# Minibinder design review: a Bacillales Knr4/Smi1-like protein

The target is a Knr4/Smi1-like domain-containing protein from Bacillales.

Target sequence: MFEFLGQALNKMYDDKKKLKTNTVLYGYLDEGRWHTHLQPPLPNEDIIRFEEESKREFPAEYKEFLSFNNGCYLFDILRIAGKDADTYKGLSIEEEGHLAFDLNTMDNLYRNKRTPTTHFIFADSLVKNAYYVIDSEMRILEIDVRTKKVINSYVDLKSFLNEILIEGKRNINDGIYYEFK

Starting binder: SEEKKRLADKLIDAIWELLDAGGESYRTRFDLQQFLSRLKSTEDPSDELFKAVRKVIEEARREIRERQ

Here is the predicted structure of the unmutated complex.
Amino acid sequence: MFEFLGQALNKMYDDKKKLKTNTVLYGYLDEGRWHTHLQPPLPNEDIIRFEEESKREFPAEYKEFLSFNNGCYLFDILRIAGKDADTYKGLSIEEEGHLAFDLNTMDNLYRNKRTPTTHFIFADSLVKNAYYVIDSEMRILEIDVRTKKVINSYVDLKSFLNEILIEGKRNINDGIYYEFK
Amino acid sequence: SEEKKRLADKLIDAIWELLDAGGESYRTRFDLQQFLSRLKSTEDPSDELFKAVRKVIEEARREIRERQ
Repeated sequence: MFEFLGQALNKMYDDKKKLKTNTVLYGYLDEGRWHTHLQPPLPNEDIIRFEEESKREFPAEYKEFLSFNNGCYLFDILRIAGKDADTYKGLSIEEEGHLAFDLNTMDNLYRNKRTPTTHFIFADSLVKNAYYVIDSEMRILEIDVRTKKVINSYVDLKSFLNEILIEGKRNINDGIYYEFK
Repeated sequence: SEEKKRLADKLIDAIWELLDAGGESYRTRFDLQQFLSRLKSTEDPSDELFKAVRKVIEEARREIRERQ
């Protein structure tokens, strides 16, 4: 149950844009950058195929998230992966740059030989230099990219997203934006 | 086509090499990762996509040279 995410984002931003891909962009910054983007739902049939093609079992909470949003990018601080669909044709560079970040590519970025097979890598943060897993207890672990140590944990995905929304709202209110160069 | 697949594979390899080396800005690293994801997922990349990928690779190489 993740409709609260889009509801919250609609209240936080005055500017938004919906792309032909049904991606919603929030909070224009400059030079084609948007502070937040939210992907459309992935149909249940496509979630089943995605899981089968990935040859691994997806956590139930991640599948539920995909049924509301096939990935997202939040406040320059969190990127959640989804399925990058190869069905889009004739996209502009803006549209190409705002598709869902592929789950398997994200796993390839962070997994090494010591990564437990029970760690489901699904999200990252460049500004925090961290990646995020769902573990065998359905907790969200924040893991430092450099040290591979657990920095934080959250009881579930919904709790994690609520903390991200609090941080994002605080940053907007305080005028804190991360500059990418 | 076969030529496009070879080019995509070469660009994917170049992006991985850059990401492993490090030294680029956060924006350039974000763009490299986004294009890596797109190249791995697209069966028939457009010429415009290849151009955008080459541009960000050159930007990454320039930033790394300037940091050294």

All structures and outcomes here are computed predictions; none has been measured.

## Round 1: p.Phe30Asp

Placing aspartate at position 30, in the binder's second helix, reduces predicted binding. Phe30 rests against target Tyr73, Arg79 and Leu126, whereas the variant cannot be placed reliably. A short, charged side chain probably cannot replace the ring's packing, even with target Arg79 nearby. The starting binder remains the working design.

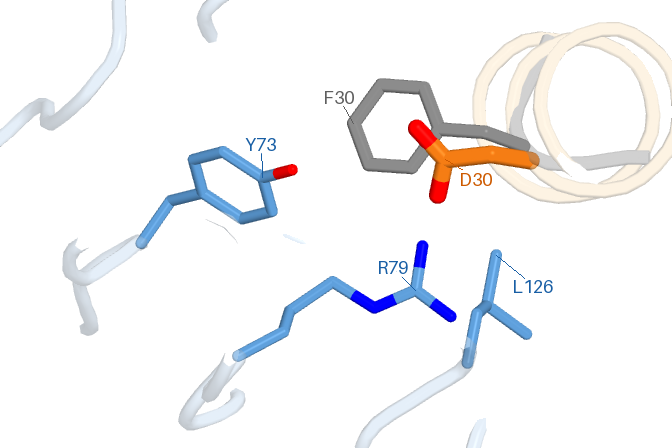
p.Phe30Asp overlaid on the earlier pose, with the old side chain in gray, the new one in orange, and target Tyr73, Arg79 and Leu126 in blue. In every panel, a dashed line is a polar contact in that particular model; the discussion ignores those that don't recur across predictions.

## Round 2: p.Phe30Tyr

Tyrosine at the same position improves predicted binding. The ring still lies against target Tyr73 and Arg79, though the Leu126 contact is absent from this model. The added hydroxyl may suit these partly polar surroundings, but no new hydrogen bond confirms that. Tyr30 enters the working design.

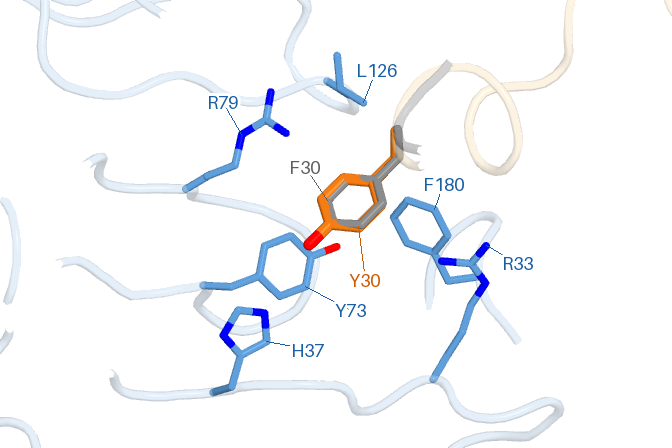
p.Phe30Tyr among target residues including Tyr73, Arg79, Leu126 and Phe180.

## Round 3: p.Gln34Arg

With arginine at position 34, one turn along the helix, predicted binding is improved. Gln34 hydrogen-bonds to target Arg79 and touches Phe101; Arg34 instead bonds to the backbone of target Leu99. Binder Arg27 also stops pressing against the like-charged target Arg33. Either the new backbone bond or eased repulsion could contribute. The working design now carries p.Phe30Tyr+p.Gln34Arg.

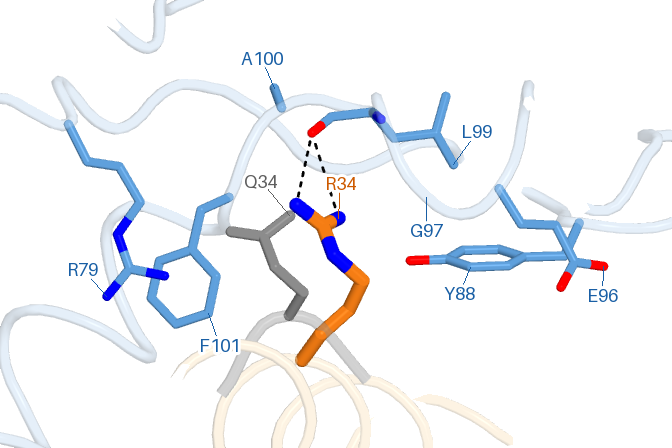
p.Gln34Arg with target Arg79, Glu96, Leu99 and Phe101.

## Round 4: p.Gln33Trp

Swapping the second helix's Gln33 for tryptophan greatly reduces predicted binding. The glutamine hydrogen-bonds to target Arg79 while fitting against Phe101 and Leu109. The variant has no dependable pose, plausibly because the indole is too bulky and lacks the amide oxygen that can accept a bond from arginine. Gln33 stays.

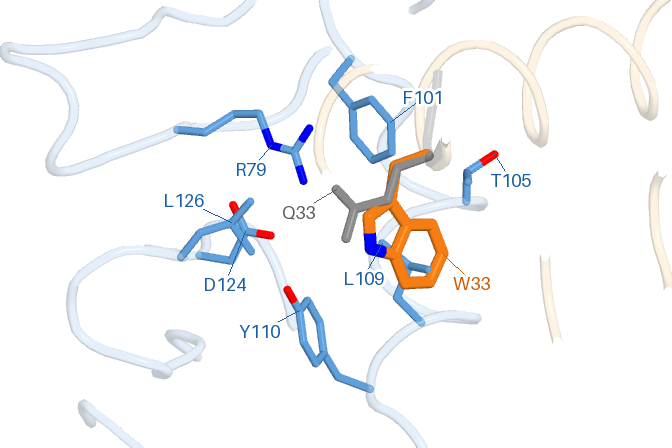
p.Gln33Trp overlaid on the earlier pose, near target Arg79, Phe101 and Leu109.

## Round 5: p.Gln33His

Histidine at position 33 leaves predicted binding sharply reduced and is not kept. Glutamine's contacts with target Arg79, Phe101 and Leu109 give way to an uncertain placement. Histidine can accept a hydrogen bond, so polarity alone seems insufficient; glutamine's reach and flexibility may matter too.

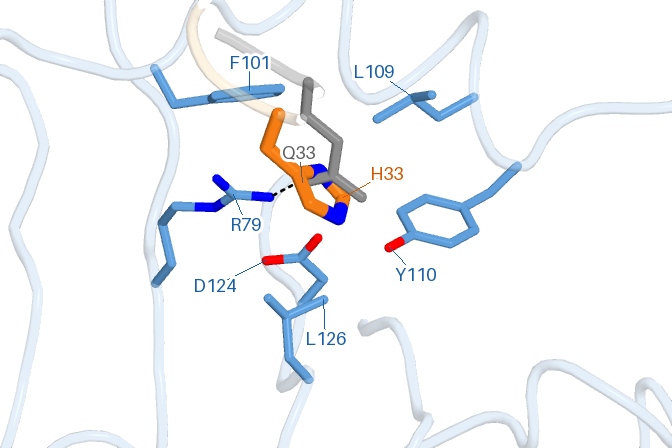
p.Gln33His beside target Arg79, Phe101 and Leu109.

## Round 6: p.Trp16Gln

When glutamine replaces Trp16 in the first helix, predicted binding is greatly reduced. The tryptophan leans on target Leu109, while Gln16 finds no lasting partner. The binder shifts: its Tyr30 gains a hydrogen bond to the target Leu126 backbone, but its Arg27 loses a salt bridge to target Glu31. The large hydrophobic ring appears to help position the whole binder, and it is retained.

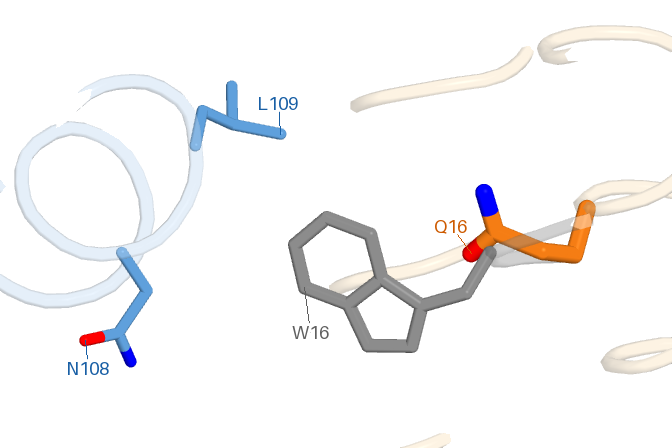
p.Trp16Gln opposite target Asn108 and Leu109.

## Round 7: p.Tyr26Val

Changing Tyr26, at the start of the second helix, to valine strongly reduces predicted binding. Tyrosine covers target Leu126 and Val127, and the variant's position is unresolved. Valine is hydrophobic but probably too short for that patch, and its branching is less favorable in a helix. The working design keeps Tyr26.

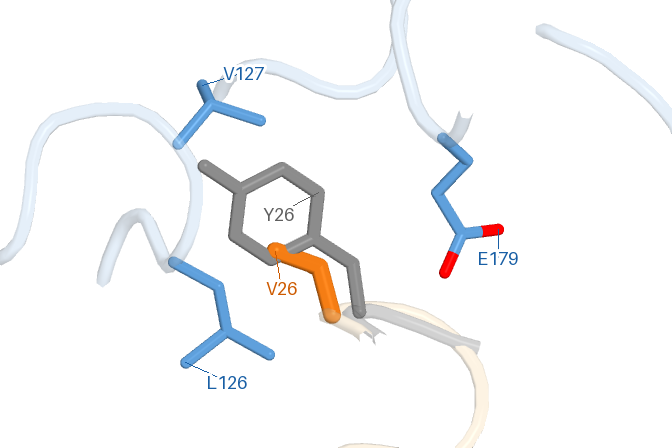
p.Tyr26Val overlaid on the earlier pose, with target Leu126, Val127 and Glu179.

## Round 8: p.Glu63Ser

Serine in place of Glu63, in the third helix, reduces predicted binding. Neither residue touches the target consistently, so the contacts do not explain the result. The mutation is dropped.

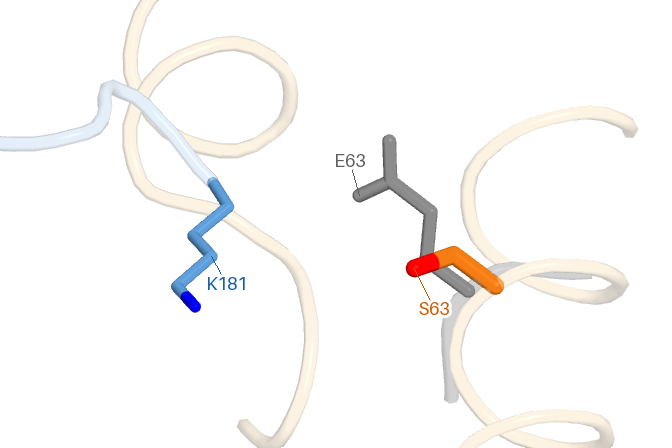
p.Glu63Ser shown with target Lys181.

## Round 9: p.Arg38Trp

With tryptophan at position 38 of the second helix, predicted binding is much reduced. Arg38 lies against target Tyr88 and forms a salt bridge with Glu96; Trp38 holds neither. In the shifted pose, binder Tyr26 leaves target Leu126 and Val127 for a backbone bond with Lys181, and binder Arg27 loses target Glu31. New contacts from binder Tyr30 to target Phe101 and binder Leu36 to target Leu109 evidently do not compensate. Arg38 stays, its charge pairing likely helping to orient the helix.

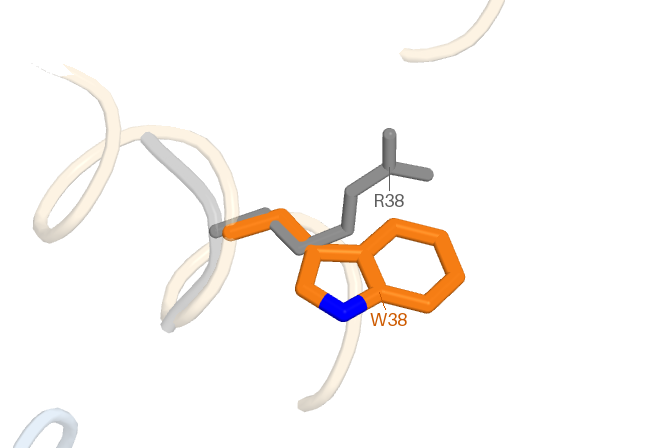
p.Arg38Trp with the old binder overlaid on the new pose and no target residue close enough to draw.

## Round 10: p.Tyr30Trp

Enlarging Tyr30 to tryptophan greatly reduces predicted binding. In the working design, tyrosine meets target Tyr73, Arg79 and Leu126; tryptophan meets Arg79 and Phe101 as the binder moves. Binder Tyr26, Leu36 and Ser37 gain contacts with target Tyr73, Leu109 and Asn108, respectively, while binder Trp16, Tyr26 and Arg27 lose target Leu109, Val127 and Glu31. The larger ring seems to fit only by displacing the helix, and it is not adopted.

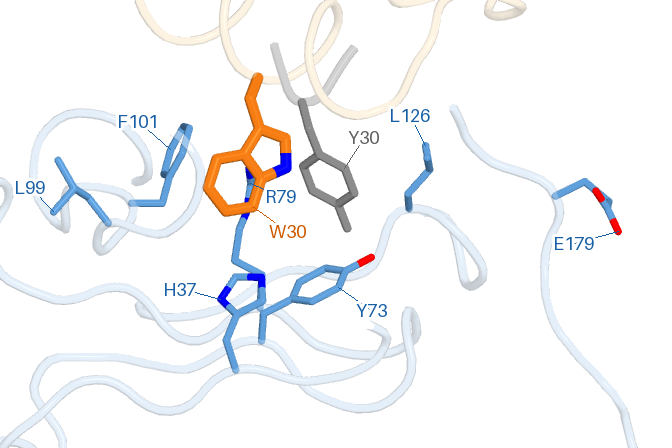
p.Tyr30Trp among target Tyr73, Arg79, Phe101 and Leu126.

## Round 11: p.Gln33Lys

For lysine at position 33, predicted binding is sharply reduced. No trustworthy pose replaces the one in which glutamine bonds to target Arg79 beside Phe101 and Leu109. Lysine is flexible, but it cannot accept that bond and would bring a positive charge toward the arginine. Gln33 remains.

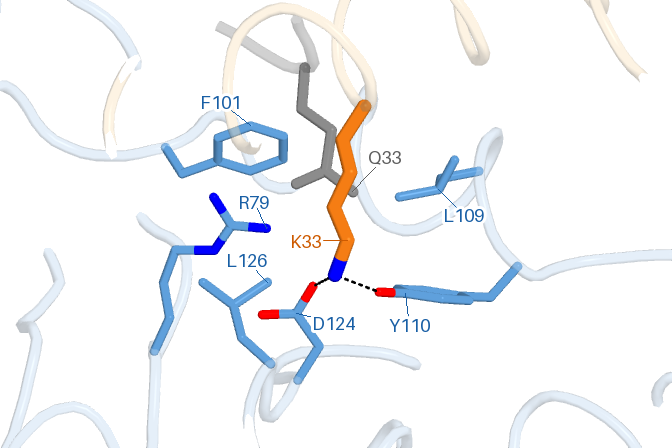
p.Gln33Lys near target Arg79, Phe101 and Leu109.

## Round 12: p.Trp16Asn

Asparagine at position 16 strongly reduces predicted binding and is set aside. Without the indole against target Leu109, the complex is not modelled with confidence. As with glutamine, a small polar amide probably offers too little surface to cover the leucine.

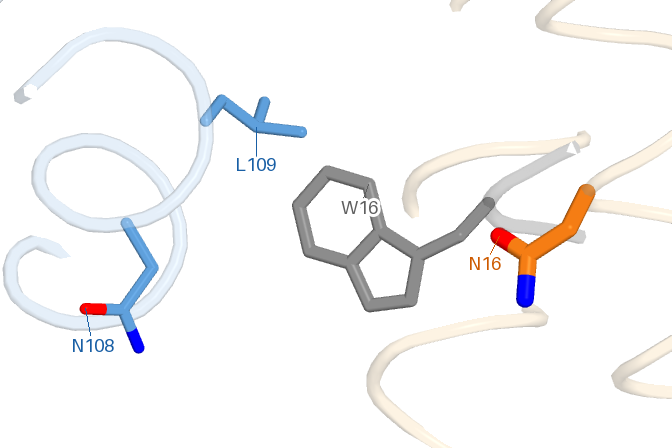
p.Trp16Asn with target Asn108 and Leu109.

## Round 13: p.Arg27Leu

Once leucine replaces Arg27, early in the second helix, predicted binding is greatly reduced. The arginine forms salt bridges with target Asp30 and Glu31, despite sitting near target Arg33; the variant has no clear placement. Pairing with this loop's acids apparently outweighs any repulsion, so Arg27 is kept.

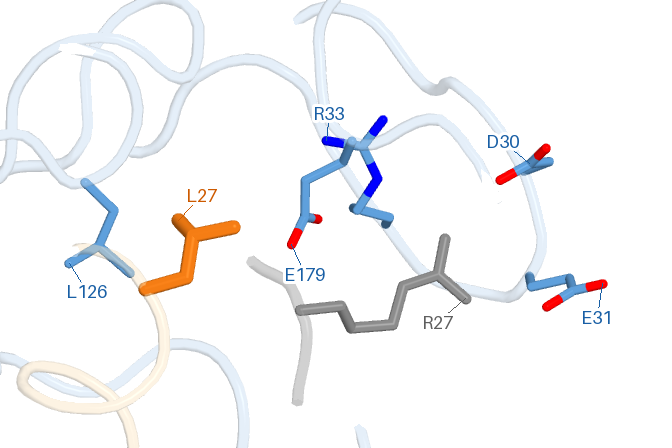
p.Arg27Leu overlaid on the earlier pose, beside target Asp30, Glu31 and Arg33.

## Round 14: p.Gln33Tyr

Tyrosine at position 33 leaves predicted binding much reduced. A ring might seem suited to target Phe101 and Leu109, yet no reliable pose emerges. All the substitutions tried here suggest that the site needs a slender side chain with an acceptor precisely aimed at target Arg79. The working design retains glutamine.

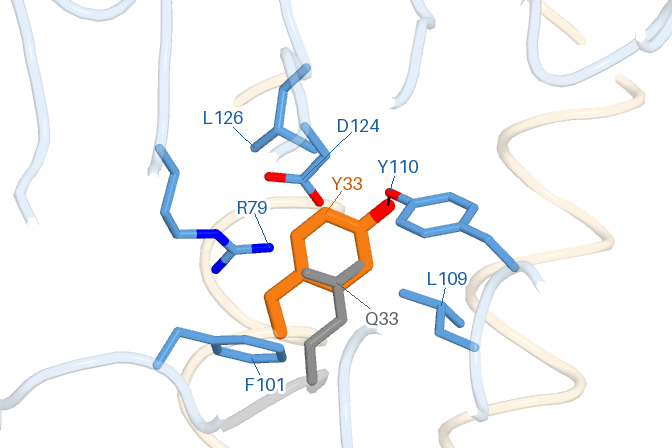
p.Gln33Tyr alongside target Arg79, Phe101 and Leu109.

## Round 15: p.Glu59Ile

Exchanging Glu59 in the third helix for isoleucine sharply reduces predicted binding. The glutamate has no persistent target partner, so contacts cannot explain why the variant's placement becomes uncertain. An effect on the binder's own fold is possible but unproven. Glu59 stays.

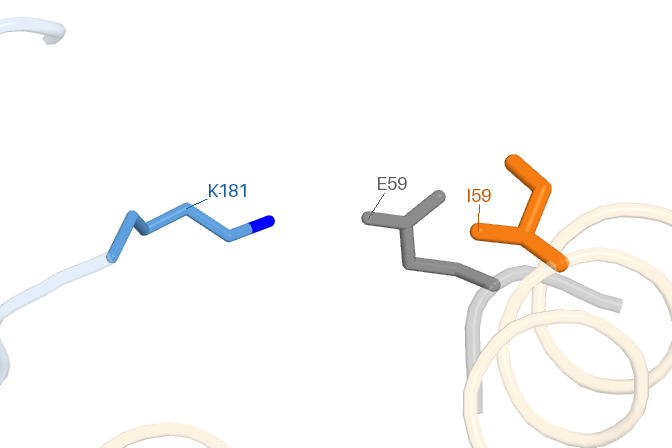
p.Glu59Ile overlaid on the earlier pose, with target Lys181.

## Round 16: p.Arg29Asp

With aspartate at position 29 of the second helix, predicted binding is strongly reduced. Arg29 lies along target Leu126, whereas the variant settles into no convincing pose. Lost reach, reversed charge and aspartate's poor helix propensity could each contribute, and this mutation does not separate them. It is not carried forward.

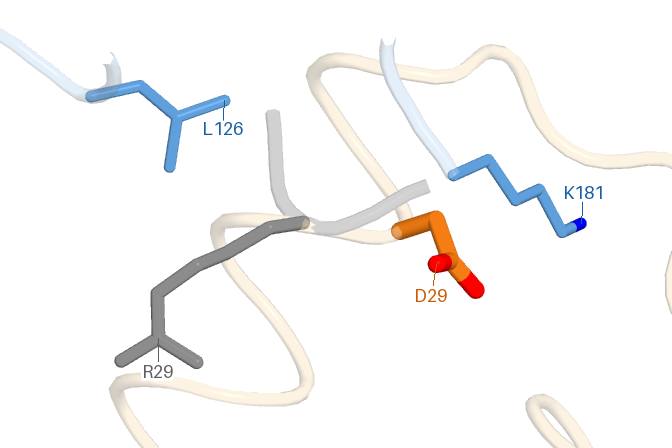
p.Arg29Asp near target Leu126 and Lys181.

## Round 17: p.Tyr30Gln

Glutamine at position 30 greatly improves predicted binding. Where tyrosine rests against target Tyr73, Arg79 and Leu126, Gln30 hydrogen-bonds to Tyr73 and fits against Leu126 and Phe180. Binder Trp16 also gains contact with target Asn108.

The site seems to favor a neutral polar group with enough reach and little bulk. That would fit tyrosine's advantage over phenylalanine, as well as the losses with short, charged aspartate and oversized tryptophan. Gln30 joins the working design.

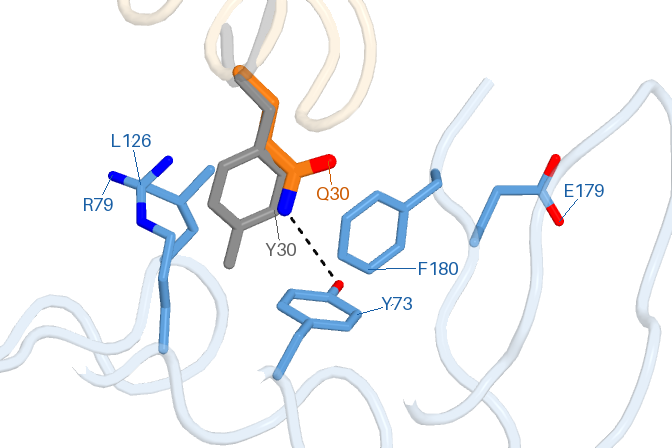
p.Tyr30Gln among target Tyr73, Arg79, Leu126 and Phe180.

## The final design

The best design carries p.Phe30Gln+p.Gln34Arg relative to the start. Its predicted binding is greatly improved, and its interface is modelled with confidence.

Final sequence: SEEKKRLADKLIDAIWELLDAGGESYRTRQDLQRFLSRLKSTEDPSDELFKAVRKVIEEARREIRERQ

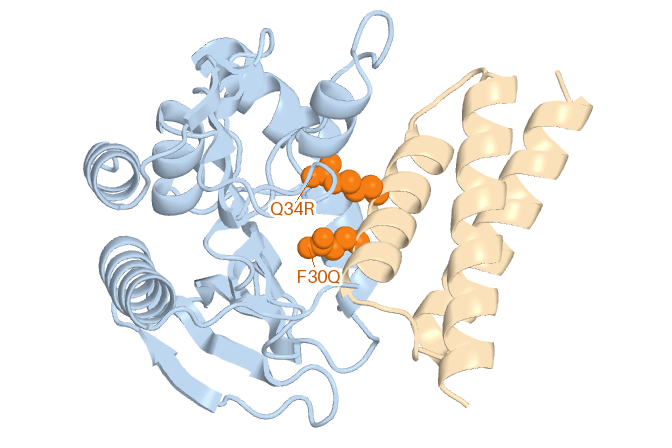
The whole final complex, with the target in pale blue, the binder in pale orange and the side chains of p.Phe30Gln+p.Gln34Arg as orange spheres.

## What this target wants from a binder

The predictions favor an interface carried by the binder's second helix, with neutral amides at its center: Gln30 bonding to target Tyr73 and Gln33 to target Arg79. Nearby, binder Ser37 bonds to target Thr105, though that position is untested.

Toward the ends of the helix, they favor positive charges facing target acids, with Arg27 at Glu31 and Arg38 at Glu96. Arginine is also preferred to glutamine at position 34, although its role is less certain: in the final model it touches target Phe101 rather than bonding to Leu99.

The target's hydrophobic patches appear to need large or long side chains. Binder Trp16 covers target Leu109 and neighboring Asn108, binder Tyr26 covers target Leu126, Val127 and Phe180, and binder Arg29 flanks target Leu126.

The predictions argue against rings or lysine at binder position 33, tryptophan or aspartate at 30, small replacements at 16 and 26, and giving up the arginines at 27, 29 and 38. They also favor keeping Glu59 and Glu63, a reminder that a residue without steady target contacts is not necessarily free to change.